Side-chain mutations in a minibinder against a MarR family regulator

The target site poses a problem of mixed chemistry: its helices place nonpolar side chains beside charged and polar ones, so a binder must cover the former without leaving the latter short of water or partners. The target is a MarR family DNA-binding transcriptional regulator from Eubacteriales, and the starting design is a 94-residue minibinder. None of these binders has been made or assayed; all structures and binding effects are computed.

Target sequence: MLPILSYVQHYKKYHAARFEVASVQYGLNQLEIDILLFLHNNPDCRTASDICRYRGLAKSNVSAAVERLRARGVLTVSPAPDNRRQRLLGFAPDALPMVAVLADIQRCSLEPLFAGFTAQEQQTLQDYLRRMDANLLRELNKE

Starting binder sequence: MSYRELRRVLFRVARMAARMAKKVKDKFERPLLRVLSAVARAEARKLGPGSSPSYLRSALNRFIRMVSIMKRRSKDPEARRVYAEMLRALRRLQ

Here is the predicted structure of the unmutated complex.
């Protein structure tokens, strides 16, 4: 099996396991956790459409999850300053401690994956993955 | 069970989790113990005479599930004993 395919399978399982306790602690399902982490890690991506595009997720599932998070008071929705049809997602102030915990879990979960790598090797790998992901997004958008 | 009984147990769980977080060697388990402590303390502070019996049951069951998962996943023998003690205290209220 190609290493990238094996890595994807193993990482998916690893990621889900790392968030199992937090899912129960905060009453969040995996899609909700993924949405919150995406918004946290991508401050320039502030719409449900951005989430769908960059995560490859179905629009109906994302829309329902965003609404649940909004109704709970975790996410806020506001009109964009220069486009009143566009809805920008943000974090409610009371949710920031929870988002910080989720982000910390993610950061701690990634550290062991770089064991044995130099700082330069880590940077090079991140650059290559960013380039591969850009190519992948172009392929997904050909639909 | 009364809200006072659950509140007392949750404050105890919070203290036990905070103490264990200082001792556990696994750097990934430590943050989960800190979160358990914070969540248990926050829940305990919210309980009062207005807490419905169904809410108290739901909260109790949530903490039993949470600690059960943490115990199952832990490889630290002392932490596993602490989780077992937490579960005994929580389950007495079932």
């Amino acid at each position: 099996m190609l290493p990238i395919l094996s890595y994807v399978q193993h990482y998916k399982k690893y990621h889900a396991a790392r968030f199992e306790v937090a899912s129960v602690q905060y009453g969040l399902n995996q899609l909700e956790i993924d949405i919150l982490l995406f918004l946290h890690n991508n401050p320039d991506c502030r719409t449900a459409s951005d989430i769908c595009r960059y995560r490859g997720l179905a629009k109906s599932n994302v829309s329902a999850a965003v609404e649940r998070l909004r109704a709970r008071g975790v996410l806020t929705v506001s009109p964009a300053p220069d486009n009143r049809r566009q809805r920008l997602l943000g974090f409610a102030p009371d949710a920031l401690p929870m988002v910080a915990v989720l982000a910390d879990i993610q950061r701690c979960s990634l550290e062991p994956l770089f064991a044995g790598f130099t700082a330069q090797e880590q940077q090079t790998l991140q650059d290559y993955l960013r380039r591969m992901d850009a190519n992948l997004l172009r392929e997904l958008n050909k639909e | 069970m009364s809200y006072r009984e659950l509140r007392r147990v949750l404050f105890r769980v919070a203290r036990m989790a905070a103490r264990m977080a200082k001792k556990v060697k696994d750097k990934f388990e430590r943050p989960l113990l800190r979160v358990l402590s914070a969540v248990a303390r926050a829940e305990a502070r919210k309980l009062g005479p207005g807490s419905s019996p169904s809410y108290l049951r739901s909260a109790l069951n949530r903490f039993i599930r949470m600690v059960s998962i943490m115990k199952r996943r832990s490889k630290d023998p002392e932490a596993r004993r602490v989780y077992a003690e937490m579960l005994r205290a929580l389950r007495r209220l079932q």

Each candidate is made from, and compared with, the best design so far, called the reference. Mutations are always in the binder.

1. R72→F replaces a helix 3 arginine that forms a salt bridge with target E20. The candidate is predicted to lose affinity. No reliable bound structure emerges, but the charge pair may matter to the interface as it stands in the starting design.

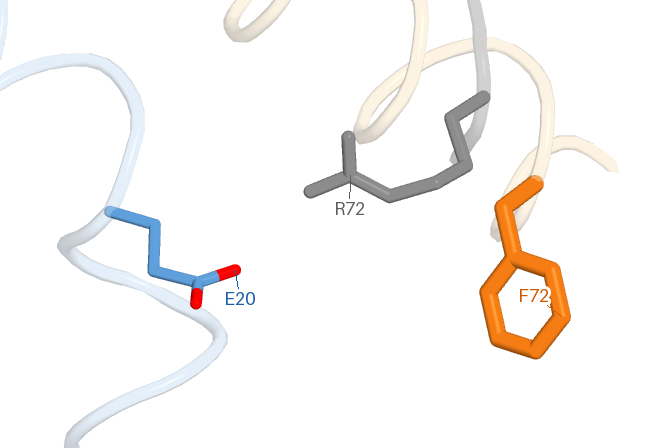
R72→F beside target E20, with the old side chain gray, the new one orange and the target blue. Each close-up shows one of several predicted models, with close polar atoms joined by dashes; the text goes by what most predictions agree on, which may be fewer bonds.

2. R73→K alters the adjacent arginine, also paired with target E20. The binding prediction is essentially no change, and the reference stays. K73 keeps the salt bridge, lies against E20 and hydrogen-bonds to the backbone of target A17, while binder L32 gains target I105. Lysine appears to be an adequate substitute.

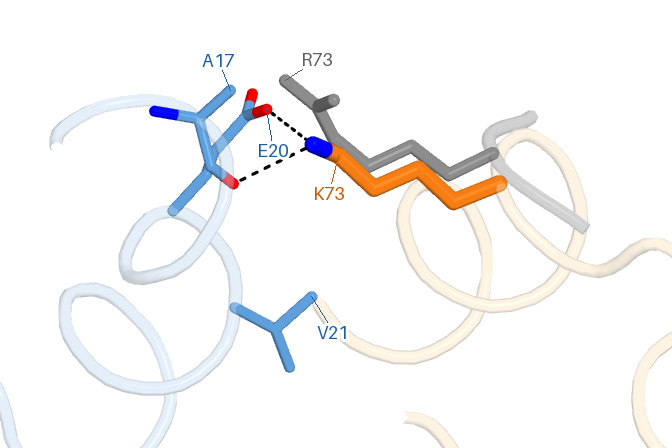
R73→K with target A17, E20 and V21.

3. L36→Y changes a helix 2 leucine that only grazes target Q25. The candidate is predicted to bind less favorably than the reference. Its placement is uncertain, so contacts offer no explanation, though the larger ring may lack room.

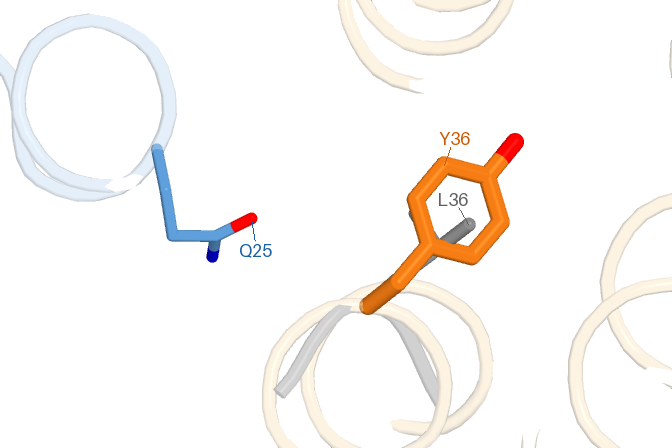
L36→Y beside target Q25.

4. F28→D puts an acid in place of a helix 2 ring resting on target R18 and C108. With this mutation, the binder is expected to roughly match the reference, which is retained. D28 forms a salt bridge with R18, possibly offsetting the lost packing.

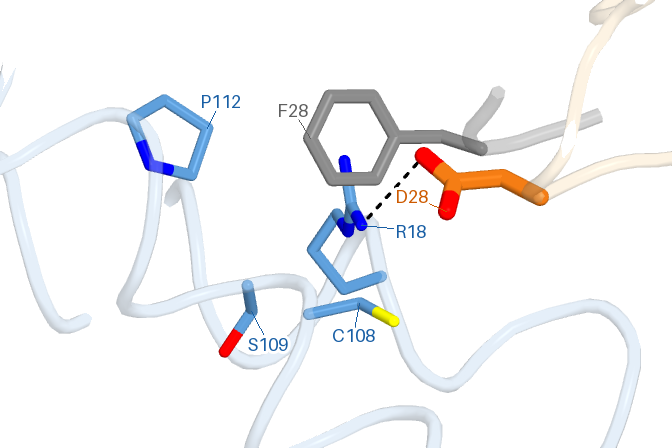
F28→D with target R18, C108, S109 and P112.

5. F28→V exchanges the same ring, against target R18 and C108, for a small branched side chain. The candidate is predicted to gain affinity and becomes the reference. V28 contacts target I105 and C108, suggesting that a compact nonpolar group settles better onto this hydrophobic patch.

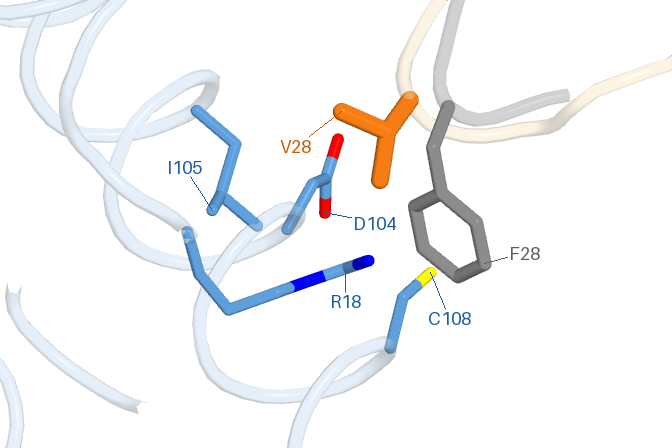
F28→V with target R18, D104, I105 and C108, the old binder superimposed on the new pose.

6. M66→L replaces a helix 3 methionine lying against target V24 and Q25. The computed effect on binding is a loss. L66 touches the same residues, but binder R65 loses contact with V24. Branched leucine may fit less easily than flexible methionine.

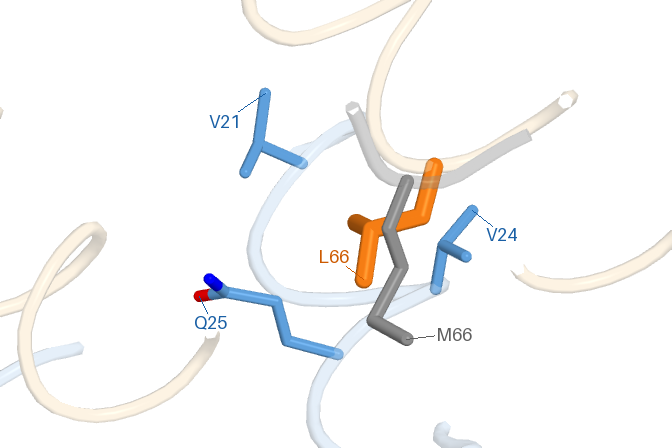
M66→L with target V21, V24 and Q25.

7. V35→F enlarges a helix 2 residue touching target Q25 and Y26. In the modelled complex, the candidate binds far more favorably, and it becomes the reference. F35 spans target V21, A22, Q25, Y26 and V101, and this broad, largely nonpolar coverage probably drives the gain. Nearby contacts also shift: binder V28 trades target I105 and C108 for P112, binder P31 takes over from K27 against C108, and binder V39 reaches Q25.

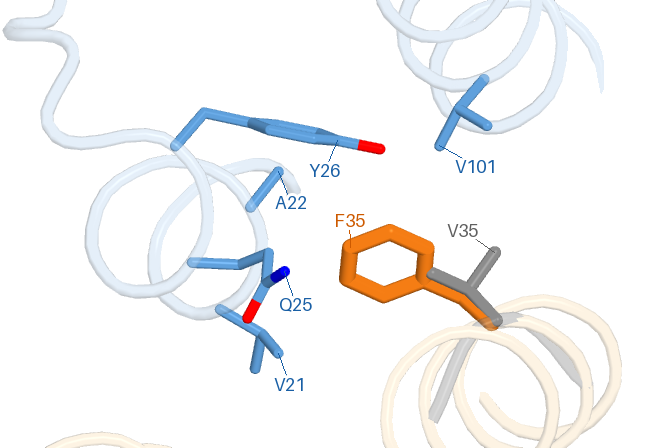
V35→F with target V21, A22, Q25, Y26 and V101, the old binder superimposed on the new pose.

8. I69→R introduces a charge where a helix 3 isoleucine sits against target E20 and V21. With it, the binder is predicted to underperform the reference by a wide margin. The complex cannot be modelled with confidence. Although arginine could in principle pair with E20, the position seems to need compact nonpolar packing.

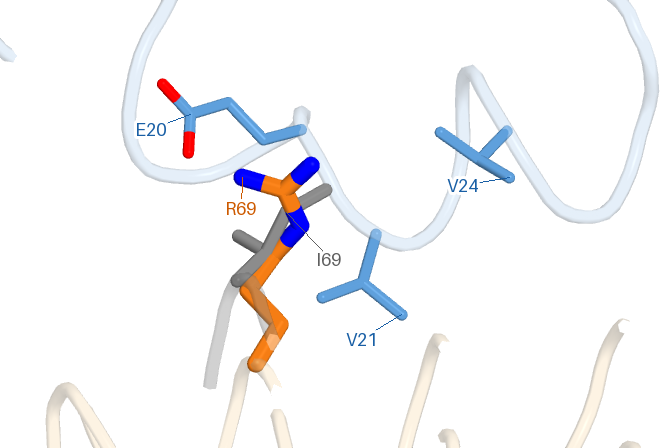
I69→R with target E20, V21 and V24.

9. M66→W replaces the methionine, now touching target V21, V24 and Q25, with a double ring. The candidate is predicted to lose much affinity. No dependable binding arrangement is found; rigid tryptophan probably cannot fit a space to which methionine adapts.

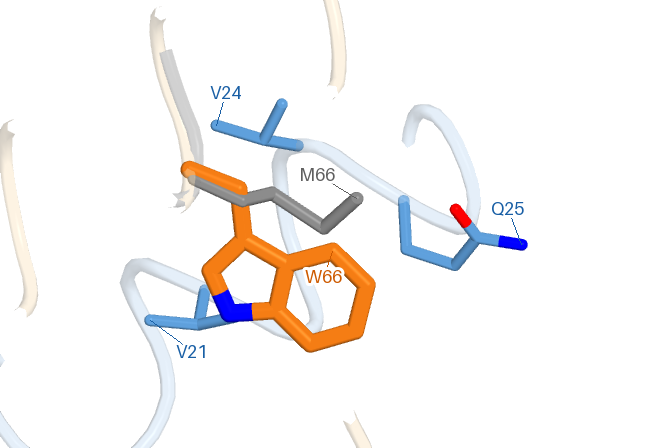
M66→W with target V21, V24 and Q25, the candidate superimposed on the earlier design's pose.

10. R72→Y removes the charge from an arginine paired with target E20. The binding prediction is about the same, so R72 stays. Y72 makes no lasting target contact, which suggests that this reference can spare the salt bridge.

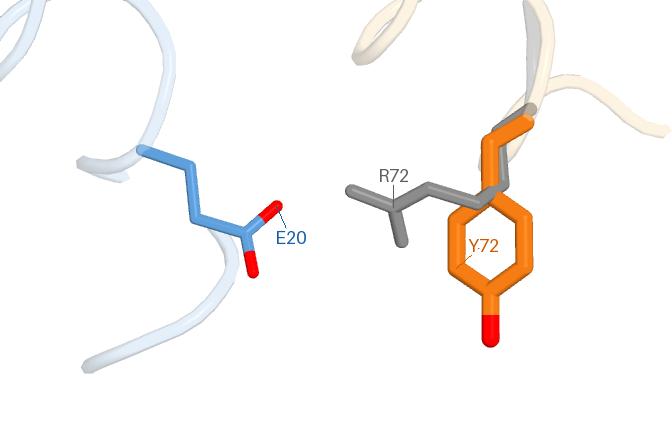
R72→Y beside target E20.

11. V39→G deletes a helix 2 side chain resting on target Q25. Simulations predict that the candidate binds far less favorably than the reference. G39 hardly reaches Q25. Both the lost packing and glycine's tendency to destabilize helices may contribute.

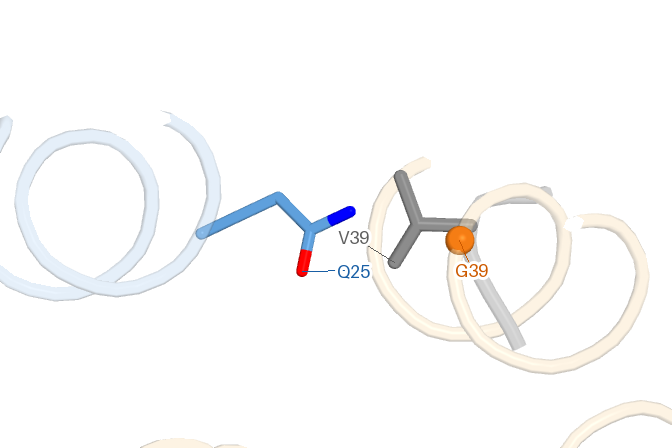
V39→G beside target Q25.

12. I69→F puts an aromatic ring where isoleucine meets target E20 and V21. With this mutation, the binder is expected to fall far short of the reference. F69 keeps E20 but touches target V24 instead of V21. Hydrophobicity alone appears insufficient, and isoleucine's fit against V21 probably matters.

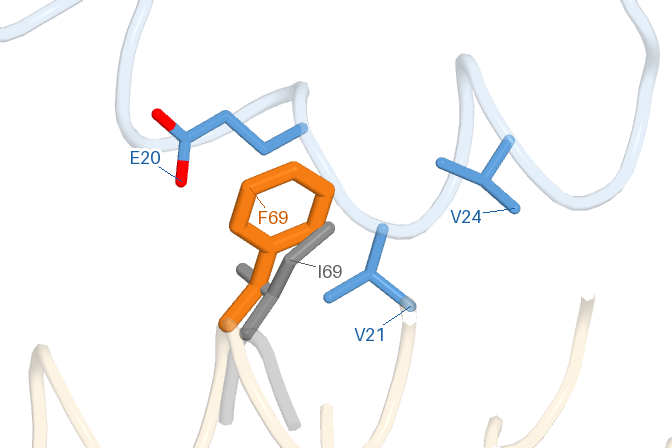
I69→F with target E20, V21 and V24.

13. P31→F replaces a helix 2 proline touching target C108. The candidate is predicted to gain affinity and becomes the reference. F31 covers target V101, D104 and I105. Binder K27 gains a salt bridge with target E111, binder V28 moves from target P112 to C108 and S109, and binder F35 loses target A22. Added nonpolar burial is a likely cause, perhaps helped by the new charge pair.

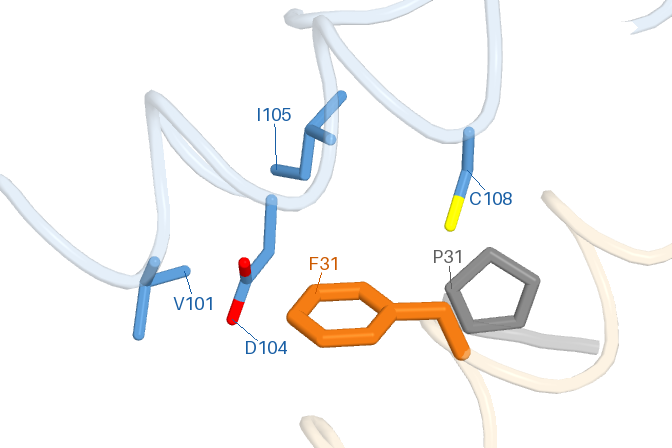
P31→F with target V101, D104, I105 and C108.

14. R73→Q substitutes a neutral amide for an arginine bridged to target E20. The computed effect on binding is negligible, and R73 stays. Q73 hydrogen-bonds to E20 and to the backbone of target A17, apparently compensating for the salt bridge.

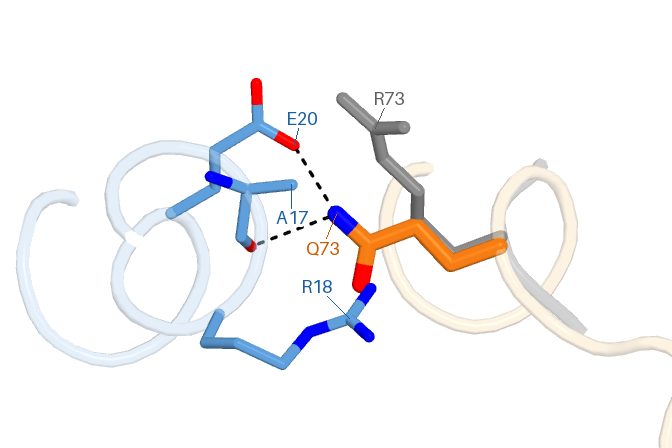
R73→Q with target A17, R18 and E20.

15. F11→R changes a helix 1 residue with no persistent target contact. In the modelled complex, the candidate binds about as favorably as the reference, and it is not adopted. R11 also stays off the target, which probably explains the result.

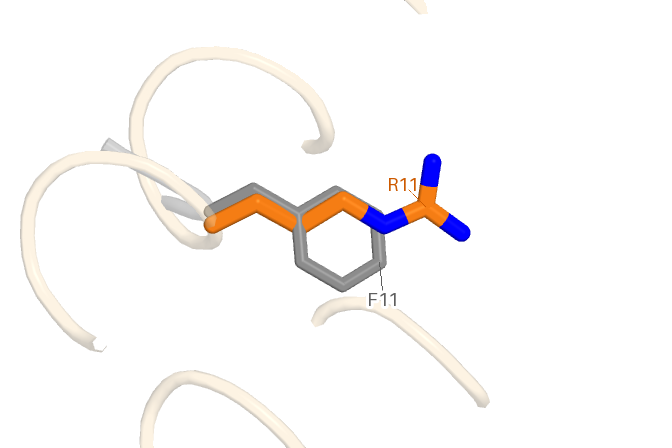
F11→R, with no target residue near enough to draw.

16. V39→H places a polar ring where valine rests on target Q25. With it, the binder is predicted to underperform the reference. H39 hydrogen-bonds to Q25 and lies against target Q25 and Y26, and binder F35 regains target A22. However, binder V28 loses target R18 and binder L32 loses target I105, so the local gains may come at the expense of packing further along the helix.

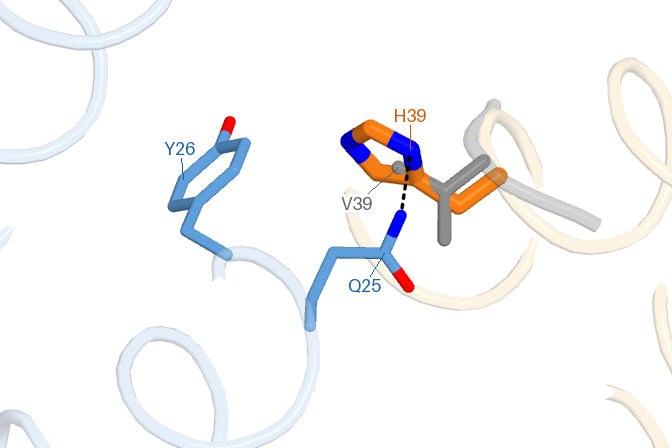
V39→H with target Q25 and Y26.

17. M1→G trims the first residue, which lies in a loop and has no stable target contact. The candidate is predicted to keep roughly the same affinity, and M1 stays. G1 likewise makes no lasting contact, consistent with a position outside the interface.

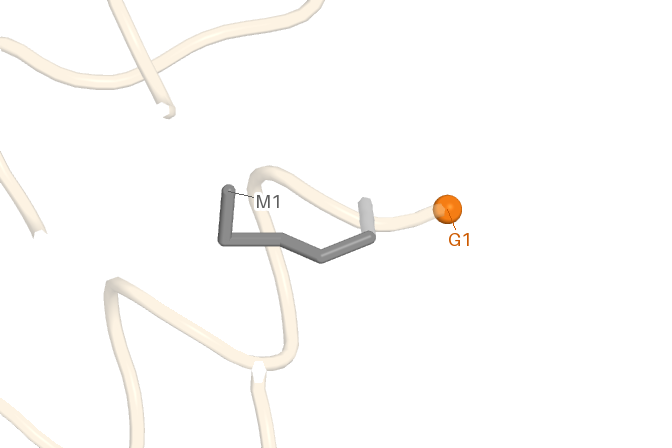
M1→G, with the old binder superimposed on the new pose and no target residue near enough to draw.

18. F31→S replaces the ring covering target V101, D104 and I105 with a small polar group. The binding prediction is a loss. S31 hydrogen-bonds to D104 and touches target C108; binder F35 regains target A22, while binder L32 loses target V21. An exposed hydrogen bond competes with water and probably cannot repay the lost burial.

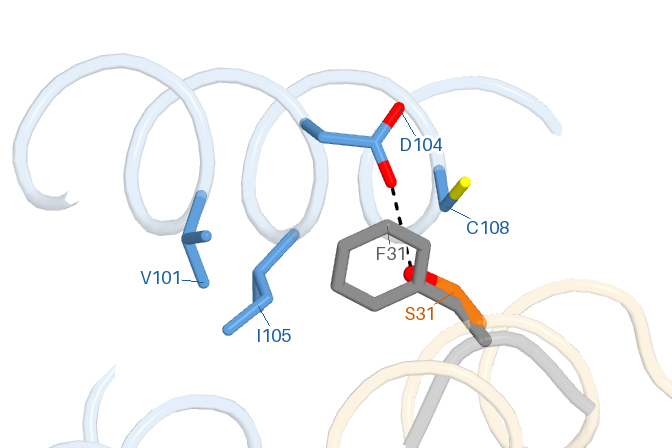
F31→S with target V101, D104, I105 and C108.

19. R72→F is applied again, now to the current reference, where R72 still pairs with target E20. In the modelled complex, the candidate binds about as favorably as the reference, which is retained. F72 has no persistent target contact. The same mutation is predicted to be unfavorable in the starting design, so improved helix 2 packing may have made the salt bridge dispensable.

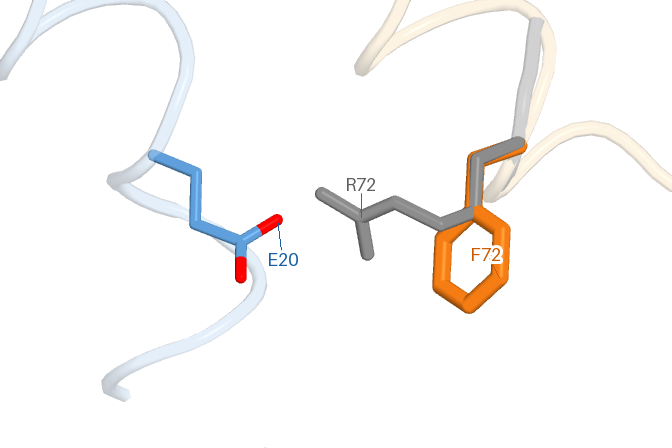
R72→F beside target E20.

The best design overall is candidate 13, which carries F28→V + P31→F + V35→F. It is predicted to bind far better than the starting design, and its interface is modelled with confidence.

Final binder sequence: MSYRELRRVLFRVARMAARMAKKVKDKVERFLLRFLSAVARAEARKLGPGSSPSYLRSALNRFIRMVSIMKRRSKDPEARRVYAEMLRALRRLQ

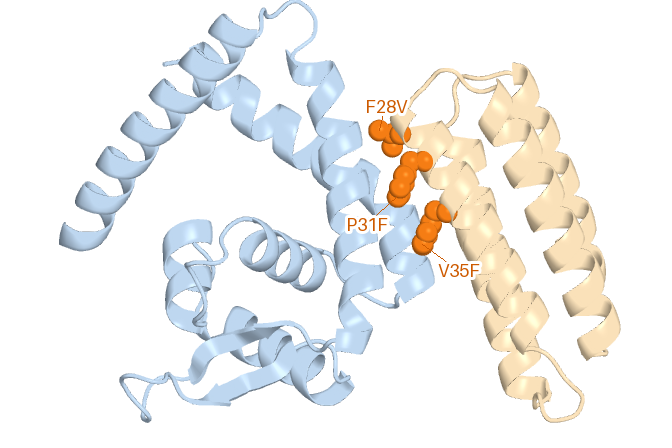
The final complex, with the target pale blue, the binder pale orange and the side chains that differ from the start as orange spheres.

The predictions favor closely fitted nonpolar packing from two binder helices. On helix 2, they favor phenylalanine at 35, over target V21, Q25, Y26 and V101, and at 31, over target V101, D104 and I105. Compact valines suit the flanking positions, 28 near target C108 and 39 against target Q25. On helix 3, they favor flexible M66 across target V21, V24 and Q25, and branched I69 against target E20 and V21.

The polar edge appears more tolerant. Binder R72 and R73 both pair with target E20, but 73 accepts lysine or glutamine, and 72 can give up its charge in the designs with improved helix 2 packing. The predictions argue against aromatic replacements at 36, 66 and 69, leucine at 66, arginine at 69 and glycine at 39. They also disfavor trading the nonpolar side chains at 31 and 39 for the polar ones tried, even though each adds a hydrogen bond.